# Nanobody variants against a GK1464-like domain

The target is a GK1464-like domain-containing protein from Paenibacillus.

Target sequence: MTTTHNASTPLQAIEDELERSAARIMADFAVDSCVAFVGKEKEDRLHAGYSVRRGNDFILIRRLHAATAAGGYRPVEDRWTLEIDNRVAGEGYPDVEAALDAAGIFTRK

Starting nanobody, numbered sequentially: QVQLVESGGGLVQAGGSLRLSCAASGFTISDSPFHWYRQAPGKEREWVAAISPSGRSTHYADSVKGRFTISRDNAKNTVYLQMNSLKPEDTAVYYCNVVKFPGDSPSQEYWGQGTQVTVSS

Predicted starting complex, target first:
């Protein structure tokens, strides 16, 4: 029997990897929740990353992905965009941790 | 226009169960994570649960783990919160929440109007 938790489409593979990282963010950082998101924008583009909640603040940490000839998606660049409360607060972060720091989100320790 | 409409709230005795629904219209939910929040009188709004776009991952506040279950039916464009073993402390207005990413613009956040849950002792 094949189930969705044993098989991945290209979008499910992105979500699954992001969810593993989201679990680490939840464990290591002072946030209420961290959930992967995959936001298909156009046929050949999607934004993917993390939807993060801390109190009443809403935070997105995302990067653009483009369709590949093989039918999957890959990041266009290794830089992250930070949104706070539905507004772009910064761009060009080298990793998710830099974006979290810019959002004032600290480790639990 | 994007709308979220919660339903299924009501009055229930402690130890009882309710199932909340959040019906979405104006967009297809399959690409979006959803959250449930609640707000008791005189308190700040509190995060309760979250579900990934596919429904394969779920997350819960410590106060509700083991009692509440978030789920989704993308074919019906609806998200659910099954609430079991309810306590008076669960009394609140429950809101569903989604973030929709509209392409070249910043994301857009939507809230439902809320549904009242009252748990009597």
């Amino acid at each position: 029997m094949t189930t969705t938790h044993n098989a991945s489409t290209p979008l499910q593979a992105i979500e699954d990897e992001l969810e593993r990282s989201a679990a680490r963010i939840m464990a290591d950082f002072a946030v209420d929740s961290c959930v992967a998101f995959v936001g298909k924008e156009k046929e050949d583009r999607l934004h993917a990353g993390y939807s993060v909640r801390r109190g009443n603040d809403f935070i997105l940490i995302r990067r653009l992905h483009a369709a590949t000839a093989a039918g999957g998606y890959r990041p266009v660049e290794d830089r992250w965009t930070l949104e706070i409360d539905n507004r772009v607060a910064g761009e060009g972060y080298p990793d998710v941790e830099a974006a979290l720091d810019a959002a004032g989100i600290f480790t639990r320790k | 226009q994007v709308q979220l409409v919660e339903s299924g709230g009501g009055l229930v005795q402690a130890g009882g169960s309710l199932r909340l629904s959040c019906a979405a219209s104006g967009f297809t939910i399959s690409d979006s994570p959803f959250h449930w929040y609640r707000q008791a009188p005189g308190k700040e709004r509190e995060w309760v649960a979250a579900i990934s776009p596919s429904g394969r991952s779920t997350h819960y506040a410590d106060s509700v783990k083991g009692r509440f279950t978030i789920s989704r039916d993308n074919a019906k464009n609806t998200v659910y919160l099954q609430m079991n073993s309810l306590k008076p402390e669960d009394t609140a207005v429950y809101y569903c929440n989604v973030v929709k990413f509209p392409g070249d613009s910043p994301s857009q956040e939507y809230w439902g109007q809320g549904t009242q849950v009252t748990v009597s002792s």

All structures and binding effects described here are computed predictions, not measurements.

## Variant 1

The binder takes Arg56→Pro, Ser57→Ala and Phe101→Glu. In the starting design, our first baseline, Arg56 pairs with target Asp16, Ser57 lies against target Glu19, and Phe101 rests on target His47 and Arg62.

Under these changes, predicted affinity moves downward, and the baseline stays. Ala57 still meets Glu19 and Glu101 pairs with target Lys40, but the Asp16 salt bridge is gone, as is binder Asn97's hydrogen bond to target Arg53. The new ion pair probably cannot repay those losses.

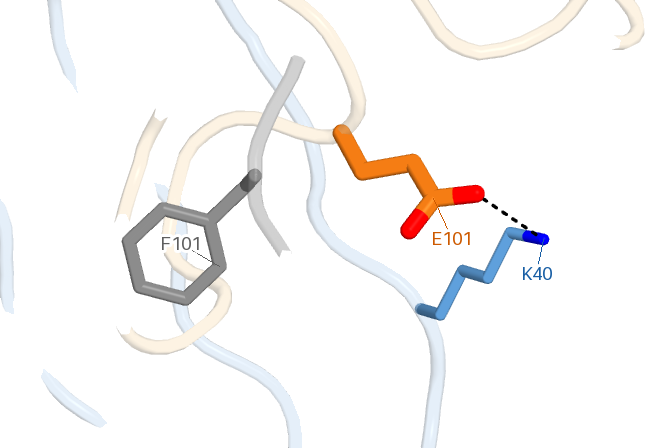
Phe101→Glu beside target Lys40, with the old binder laid onto the new pose, the old side chain gray, the new one orange and the target blue. Throughout, dashed lines are the polar contacts of just the one model drawn; a bond that most other predictions lack is treated as absent in the text.

## Variant 2

The binder changes are Ala50→Gly, Pro53→Gly and Ser107→Thr. Ala50 and Pro53 only graze the target, whereas Ser107 hydrogen-bonds to target Glu83 and Asn86.

These mutations severely compromise predicted affinity and are dropped. No reliable pose emerges. The glycines may loosen CDR2, and threonine's extra methyl may disturb the serine's bonding geometry.

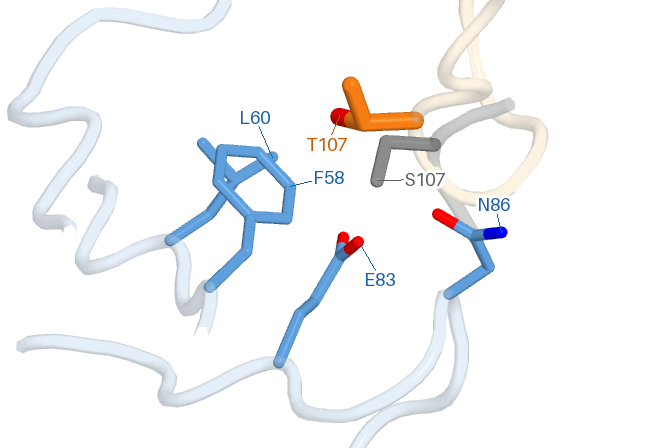
Ser107→Thr with target Phe58, Leu60, Glu83 and Asn86.

## Variant 3

This binder carries Ser57→Thr, Val99→Ser and Gly103→Lys. Ser57 contacts target Glu19, Val99 sits on target Phe58, and Gly103 skims target Glu41 and His47.

The modelled complex seems more loosely bound, so the baseline stands. Its geometry is uncertain, but putting a small polar group against a phenyl ring could plausibly cost hydrophobic contact.

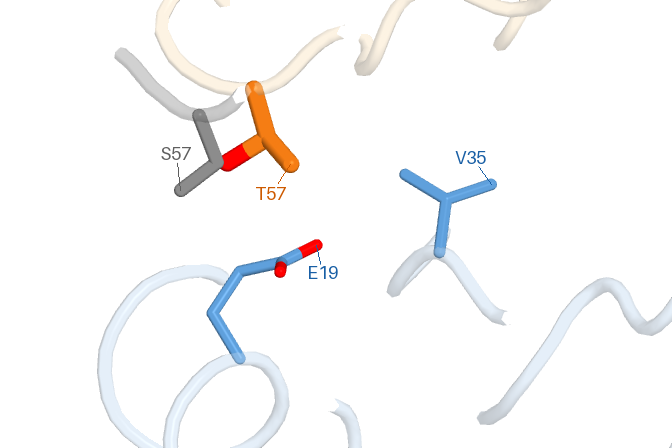
Ser57→Thr with target Glu19 and Val35.

## Variant 4

Here Asn97→Met, Phe101→Ile and Asp104→Phe are examined in the binder's CDR3. Asn97 hydrogen-bonds to target Arg53, and Phe101 leans on target His47 and Arg62. Asp104 pairs with target Arg45 while lying near the like-charged target Glu41.

Predicted binding is greatly diminished, and none is kept. The binder cannot be placed reliably. I suspect the exchange of polar partners for hydrocarbon-rich side chains suits this charged surface poorly.

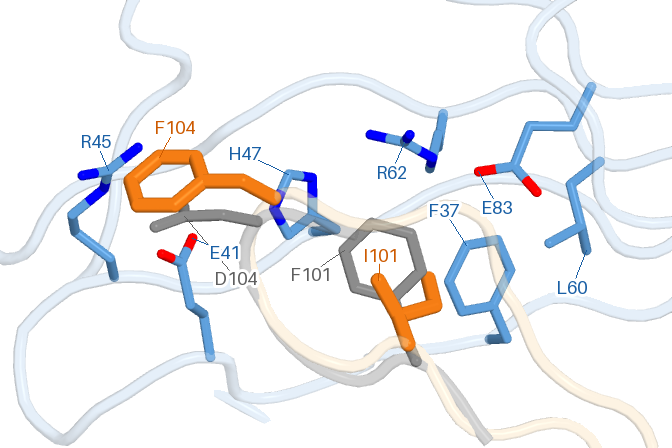
Phe101→Ile and Asp104→Phe among target Phe37, Glu41, Arg45, His47, Leu60, Arg62 and Glu83.

## Variant 5

The binder receives Ser54→Pro, Ser57→Gln and Glu109→Gln. Ser54 hydrogen-bonds to target Glu15, and Ser57 touches target Glu19. Glu109 forms a salt bridge with target Arg53 and lies on target Phe58.

By prediction, this binder is far superior to the baseline and replaces it. Pro54 gives up the Glu15 bonds and just brushes Glu19. Gln57 keeps its Glu19 contact and reaches the backbone of target Ala36. Gln109 stays on Phe58 and hydrogen-bonds to both Arg53 and target Asn86.

Elsewhere, binder Tyr37 and Arg45 gain hydrogen bonds to target Gly55 and Asn56, respectively, while binder His59 loses its bond to Glu19. Glutamine's long reach and ability to both donate and accept hydrogen bonds may explain the gain, and proline may stiffen CDR2, but the contributions cannot be separated.

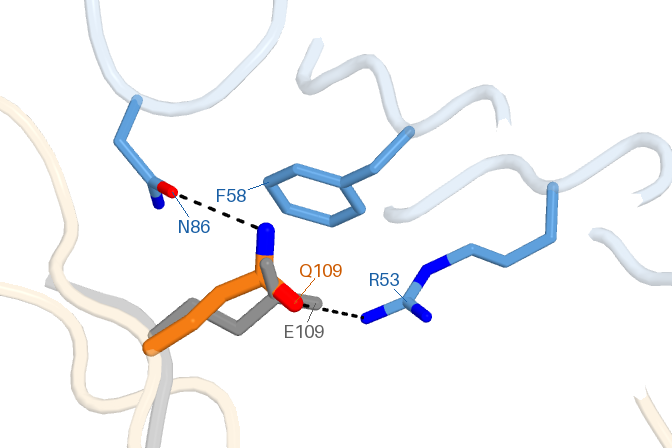
Glu109→Gln with target Arg53, Phe58 and Asn86.

## Variant 6

The binder changes are Pro33→Thr, Asp104→Trp and Gln109→Asp. Pro33 sits on target Val35, Asp104 now only grazes target Arg45 and His47, and Gln109 links target Arg53 and Asn86.

This binder is predicted to hold the target much less firmly and is set aside. There is no dependable pose, but aspartate is shorter than glutamine and lacks its donor group, so it may fail to make that link.

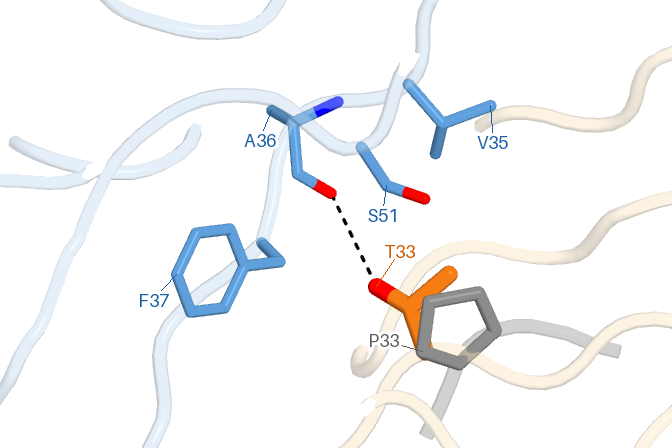
Pro33→Thr with target Val35, Ala36, Phe37 and Ser51.

## Variant 7

The binder takes Pro53→Ala, Pro54→Phe and Asp104→Asn. All the old residues make marginal contacts: Pro53 with target Ala36, Pro54 with target Glu19, and Asp104 with target Arg45 and His47.

Computed affinity moves sharply downward, leaving the baseline unchanged. Ala53's backbone bonds to target Glu15, Phe54 settles against target Leu11, Gln12 and Glu15, and Asn104 skims target Glu41. Meanwhile, binder Pro33 leaves target Val35, binder His35 leaves target Arg53, and binder Tyr37 loses target Gly55. The new CDR2 contacts seem to come at the expense of the wider fit.

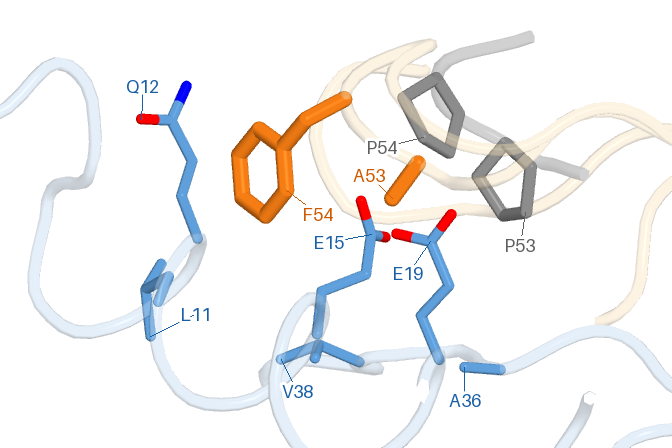
Pro54→Phe and Pro53→Ala with target Leu11, Gln12, Glu15, Glu19, Ala36 and Val38.

## Variant 8

This binder carries Pro33→Ser, His59→Phe and Pro106→Ser. Pro33 contacts target Val35, and Pro106 lightly touches target Glu83, Asn86 and Val88. His59 lies against target Met26 and Ser33 and hydrogen-bonds to the backbone of target Cys34.

The mutations badly compromise predicted affinity and are discarded. The pose is unresolved, though phenylalanine cannot supply histidine's hydrogen bond, and losing the prolines may relax their loops.

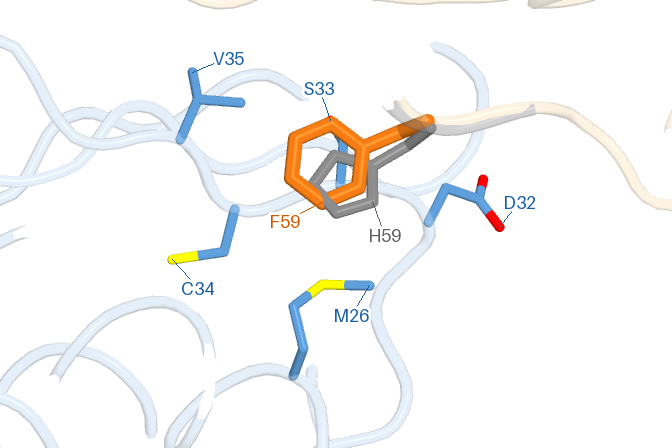
His59→Phe, with the variant laid onto the earlier design's pose, beside target Met26, Asp32, Ser33, Cys34 and Val35.

## Variant 9

The binder changes are Asp31→Gly, Pro53→Tyr and Asp104→Gln. Asp31 rests against target Lys40, Pro53 brushes target Ala36, and Asp104 lies at the margin of target Arg45 and His47.

The predicted complex seems far more loosely bound, and the baseline holds. With no trustworthy pose, I can only suggest that removing acids near basic residues costs attraction, or that tyrosine crowds CDR2.

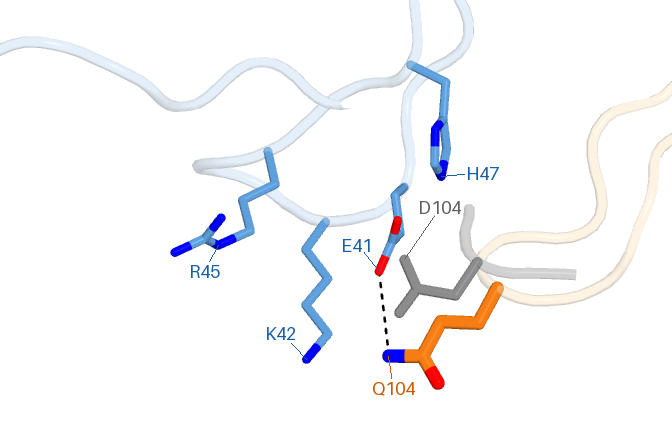
Asp104→Gln with target Glu41, Lys42, Arg45 and His47.

## Variant 10

Here the binder's Gln57→Ser, Pro106→Thr and Gln109→Glu are examined. Gln57 bonds to the backbone of target Ala36, Gln109 bonds to target Arg53 and Asn86, and Pro106 is peripheral.

Predicted binding is strongly diminished, so the variant is dropped. No clear pose results. Both glutamines have reverted to their starting residues, which suggests that Pro54 alone may not sustain the earlier gain, although Thr106 confounds the comparison.

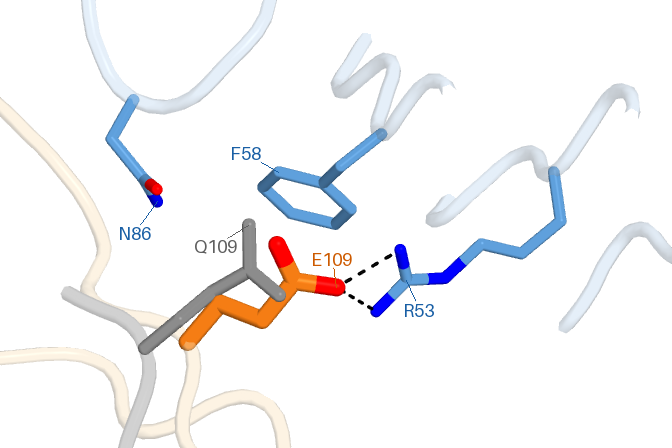
Gln109→Glu with target Arg53, Phe58 and Asn86.

## Variant 11

The binder's Gln57→Ser and Gln109→Glu now accompany Ser107→Ala. The glutamines contact the target as before, and Ser107 bonds to target Glu83 and Asn86 through both backbone and side chain.

The resulting binder is predicted to be far inferior to the baseline, which stays. Its placement is uncertain. Losing the hydroxyl at 107 along with the amide at 109 probably weakens the network around Asn86.

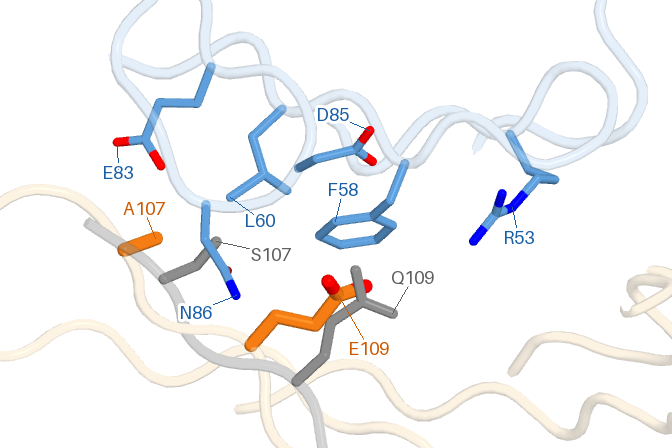
Ser107→Ala and Gln109→Glu with target Arg53, Phe58, Leu60, Glu83, Asp85 and Asn86.

## Variant 12

The binder takes Pro54→Leu, Arg56→Pro and Ser107→Ala. Pro54 skims target Glu19, Arg56 forms salt bridges with target Glu15 and Glu19, and Ser107 bonds to target Glu83 and Asn86.

It is expected to hold the target far less firmly and is not kept. No convincing pose is found. Neither proline nor alanine can reproduce those polar side-chain interactions, so CDR2 and CDR3 may both lose their footing.

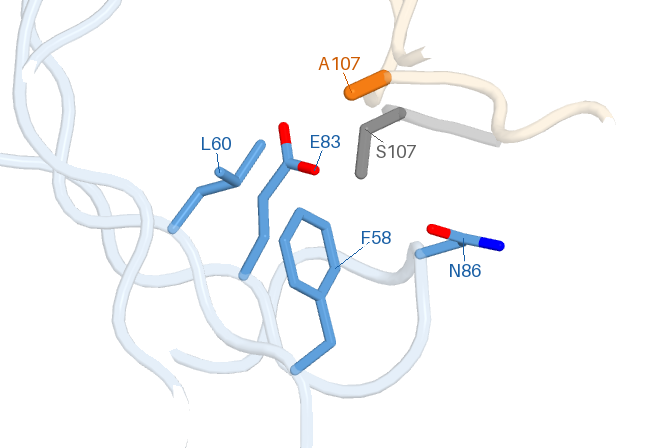
Ser107→Ala with target Phe58, Leu60, Glu83 and Asn86.

## Variant 13

The binder combines Gln57→Ser, Gly103→Ser and Gln109→Glu. Gly103's backbone bonds to target His47, while Gln57 reaches target Ala36 and Gln109 reaches target Arg53 and Asn86.

Predicted affinity moves steeply downward, again without a reliable pose, and the baseline remains. The double reversion has now fared badly alongside three different changes, which suggests that at least one glutamine matters, without saying which.

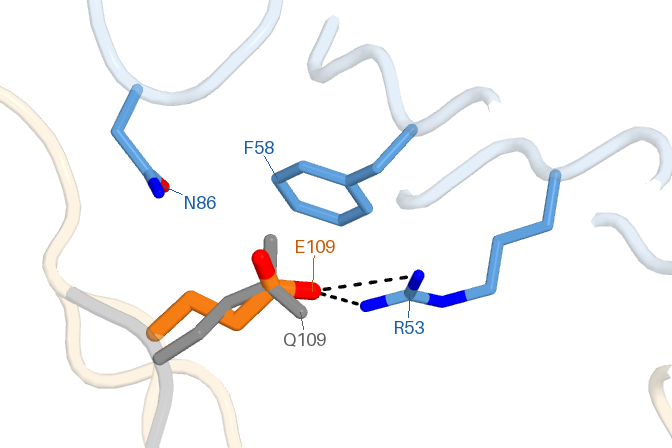
Gln109→Glu beside target Arg53, Phe58 and Asn86.

## Variant 14

The binder changes are Asp31→Glu, Pro54→Glu and Arg56→Phe. Asp31 touches target Lys40, Pro54 grazes target Glu19, and Arg56 pairs with target Glu15 and Glu19.

These mutations heavily compromise computed affinity and are left behind. The pose is indeterminate, but electrostatics offers a likely reason: CDR2 loses a positive charge and gains a negative one opposite an acidic helix.

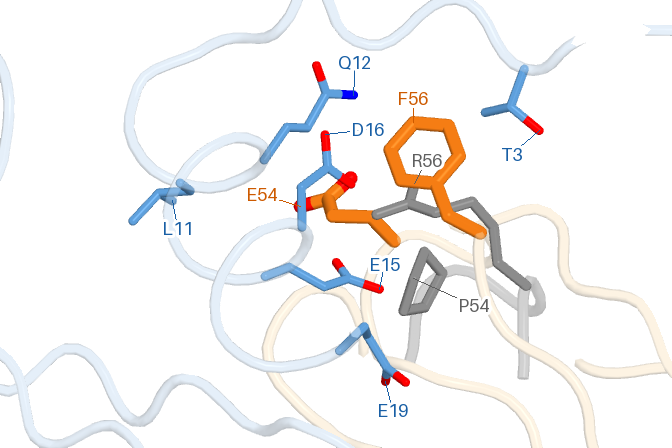
Arg56→Phe and Pro54→Glu with target Thr3, Leu11, Gln12, Glu15, Asp16 and Glu19.

## Variant 15

This binder carries Gln57→Met, Phe101→Trp and Ser107→Ala. Gln57 contacts target Glu19 and Ala36, Phe101 now lies on target Phe37 and Leu60, and Ser107 bonds to target Glu83 and Asn86.

The modelled complex seems much more loosely bound, so the baseline is retained. The binder finds no well-defined position. Methionine offers glutamine's length without its amide, alanine lacks the hydroxyl, and tryptophan may be too bulky.

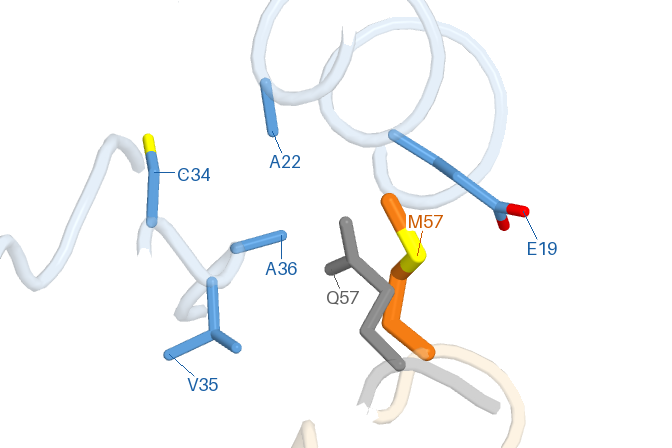
Gln57→Met with target Glu19, Ala22, Cys34, Val35 and Ala36.

## Variant 16

Here Phe101→Leu, Ser105→Glu and Gln108→Lys are examined in the binder. Phe101 rests on target Phe37 and Leu60, while Ser105 and Gln108 only brush target Glu83 and Asn86, respectively.

Predicted binding is enhanced, and this becomes the baseline. Leu101 keeps the Phe37 contact, Glu105 has no persistent partner, and Lys108 still just skims Asn86. Their neighbors gain more: binder Pro102 settles on target His47 and Arg62, and binder Asp104 pairs with target Lys42, although Ser107 loses its backbone bond to Glu83. The smaller leucine may let CDR3 reseat, but the new charges could equally contribute.

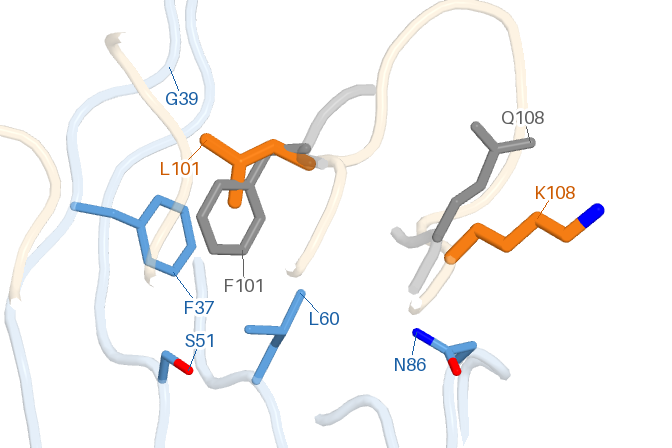
Phe101→Leu and Gln108→Lys with target Phe37, Gly39, Ser51, Leu60 and Asn86.

## Variant 17

The binder takes Pro53→Gln, Val99→Ile and Ser107→Tyr. Pro53 now sits against target Phe37, Val99 against target Phe58, and Ser107 bonds to target Glu83 and Asn86.

The prediction puts this binder far below the baseline, and it is dropped. No pose is dependable. Every replacement is larger, so crowding is plausible, and tyrosine would hold its hydroxyl far from where serine does.

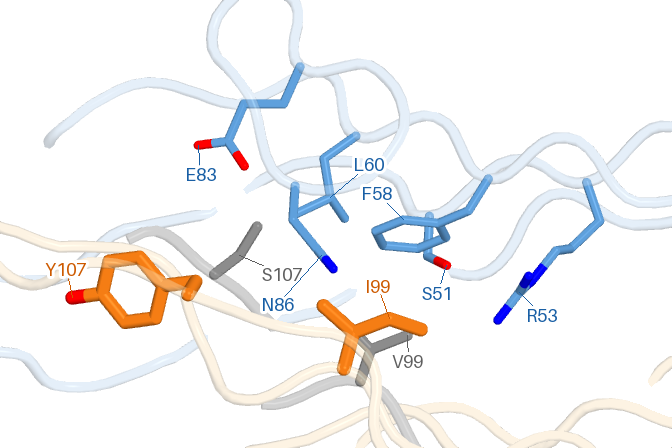
Ser107→Tyr and Val99→Ile with target Ser51, Arg53, Phe58, Leu60, Glu83 and Asn86.

## What the target wants from a binder

The best design is variant 16, which has a confidently modelled interface and is predicted to bind far better than the start. It carries Ser54→Pro, Ser57→Gln, Phe101→Leu, Ser105→Glu, Gln108→Lys and Glu109→Gln.

Final sequence: QVQLVESGGGLVQAGGSLRLSCAASGFTISDSPFHWYRQAPGKEREWVAAISPPGRQTHYADSVKGRFTISRDNAKNTVYLQMNSLKPEDTAVYYCNVVKLPGDEPSKQYWGQGTQVTVSS

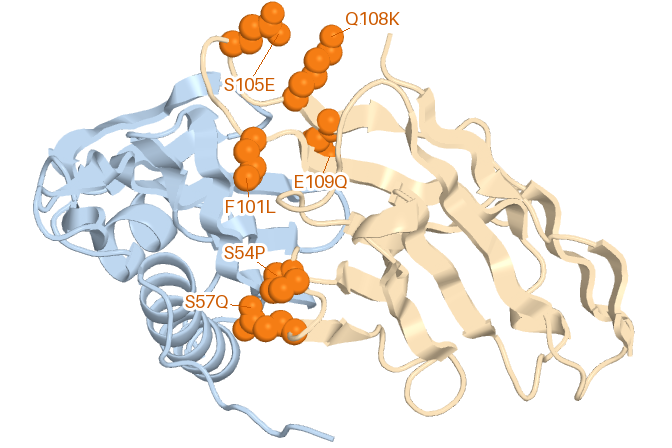
The whole final complex, with the target pale blue, the binder pale orange and side chains that differ from the start as orange spheres.

Since changes always came in groups, individual preferences remain inferences. The predictions favor a positive charge at binder position 56, facing target Glu15, Asp16 and Glu19, and an acid at 104, facing target Lys42. They favor hydrogen-bonding side chains of the right reach: binder Gln57 and His59 to the target backbone at Ala36 and Cys34, Ser107 to target Glu83 and Asn86, and Gln109 to target Arg53 and Asn86. Binder Tyr37 and Asn97 also bond to that arginine.

On the target's strands, the models favor modest nonpolar side chains: binder Pro33 on target Val35, Pro53 and Leu101 on target Phe37, Val99 on target Phe58, and Pro102 on target His47, Leu60 and Arg62. The binder's framework helps too, with Trp47 against target Asp32 and Ser33, and Arg45 bonded to target Asn56.

The predictions argue against removing these polar partners, placing an acid opposite the acidic helix, or introducing bulky aromatics into the loops. Light contact is no guarantee that a position is free to change: every variant replacing binder Pro53, Pro54 or Asp104 is predicted to bind much worse.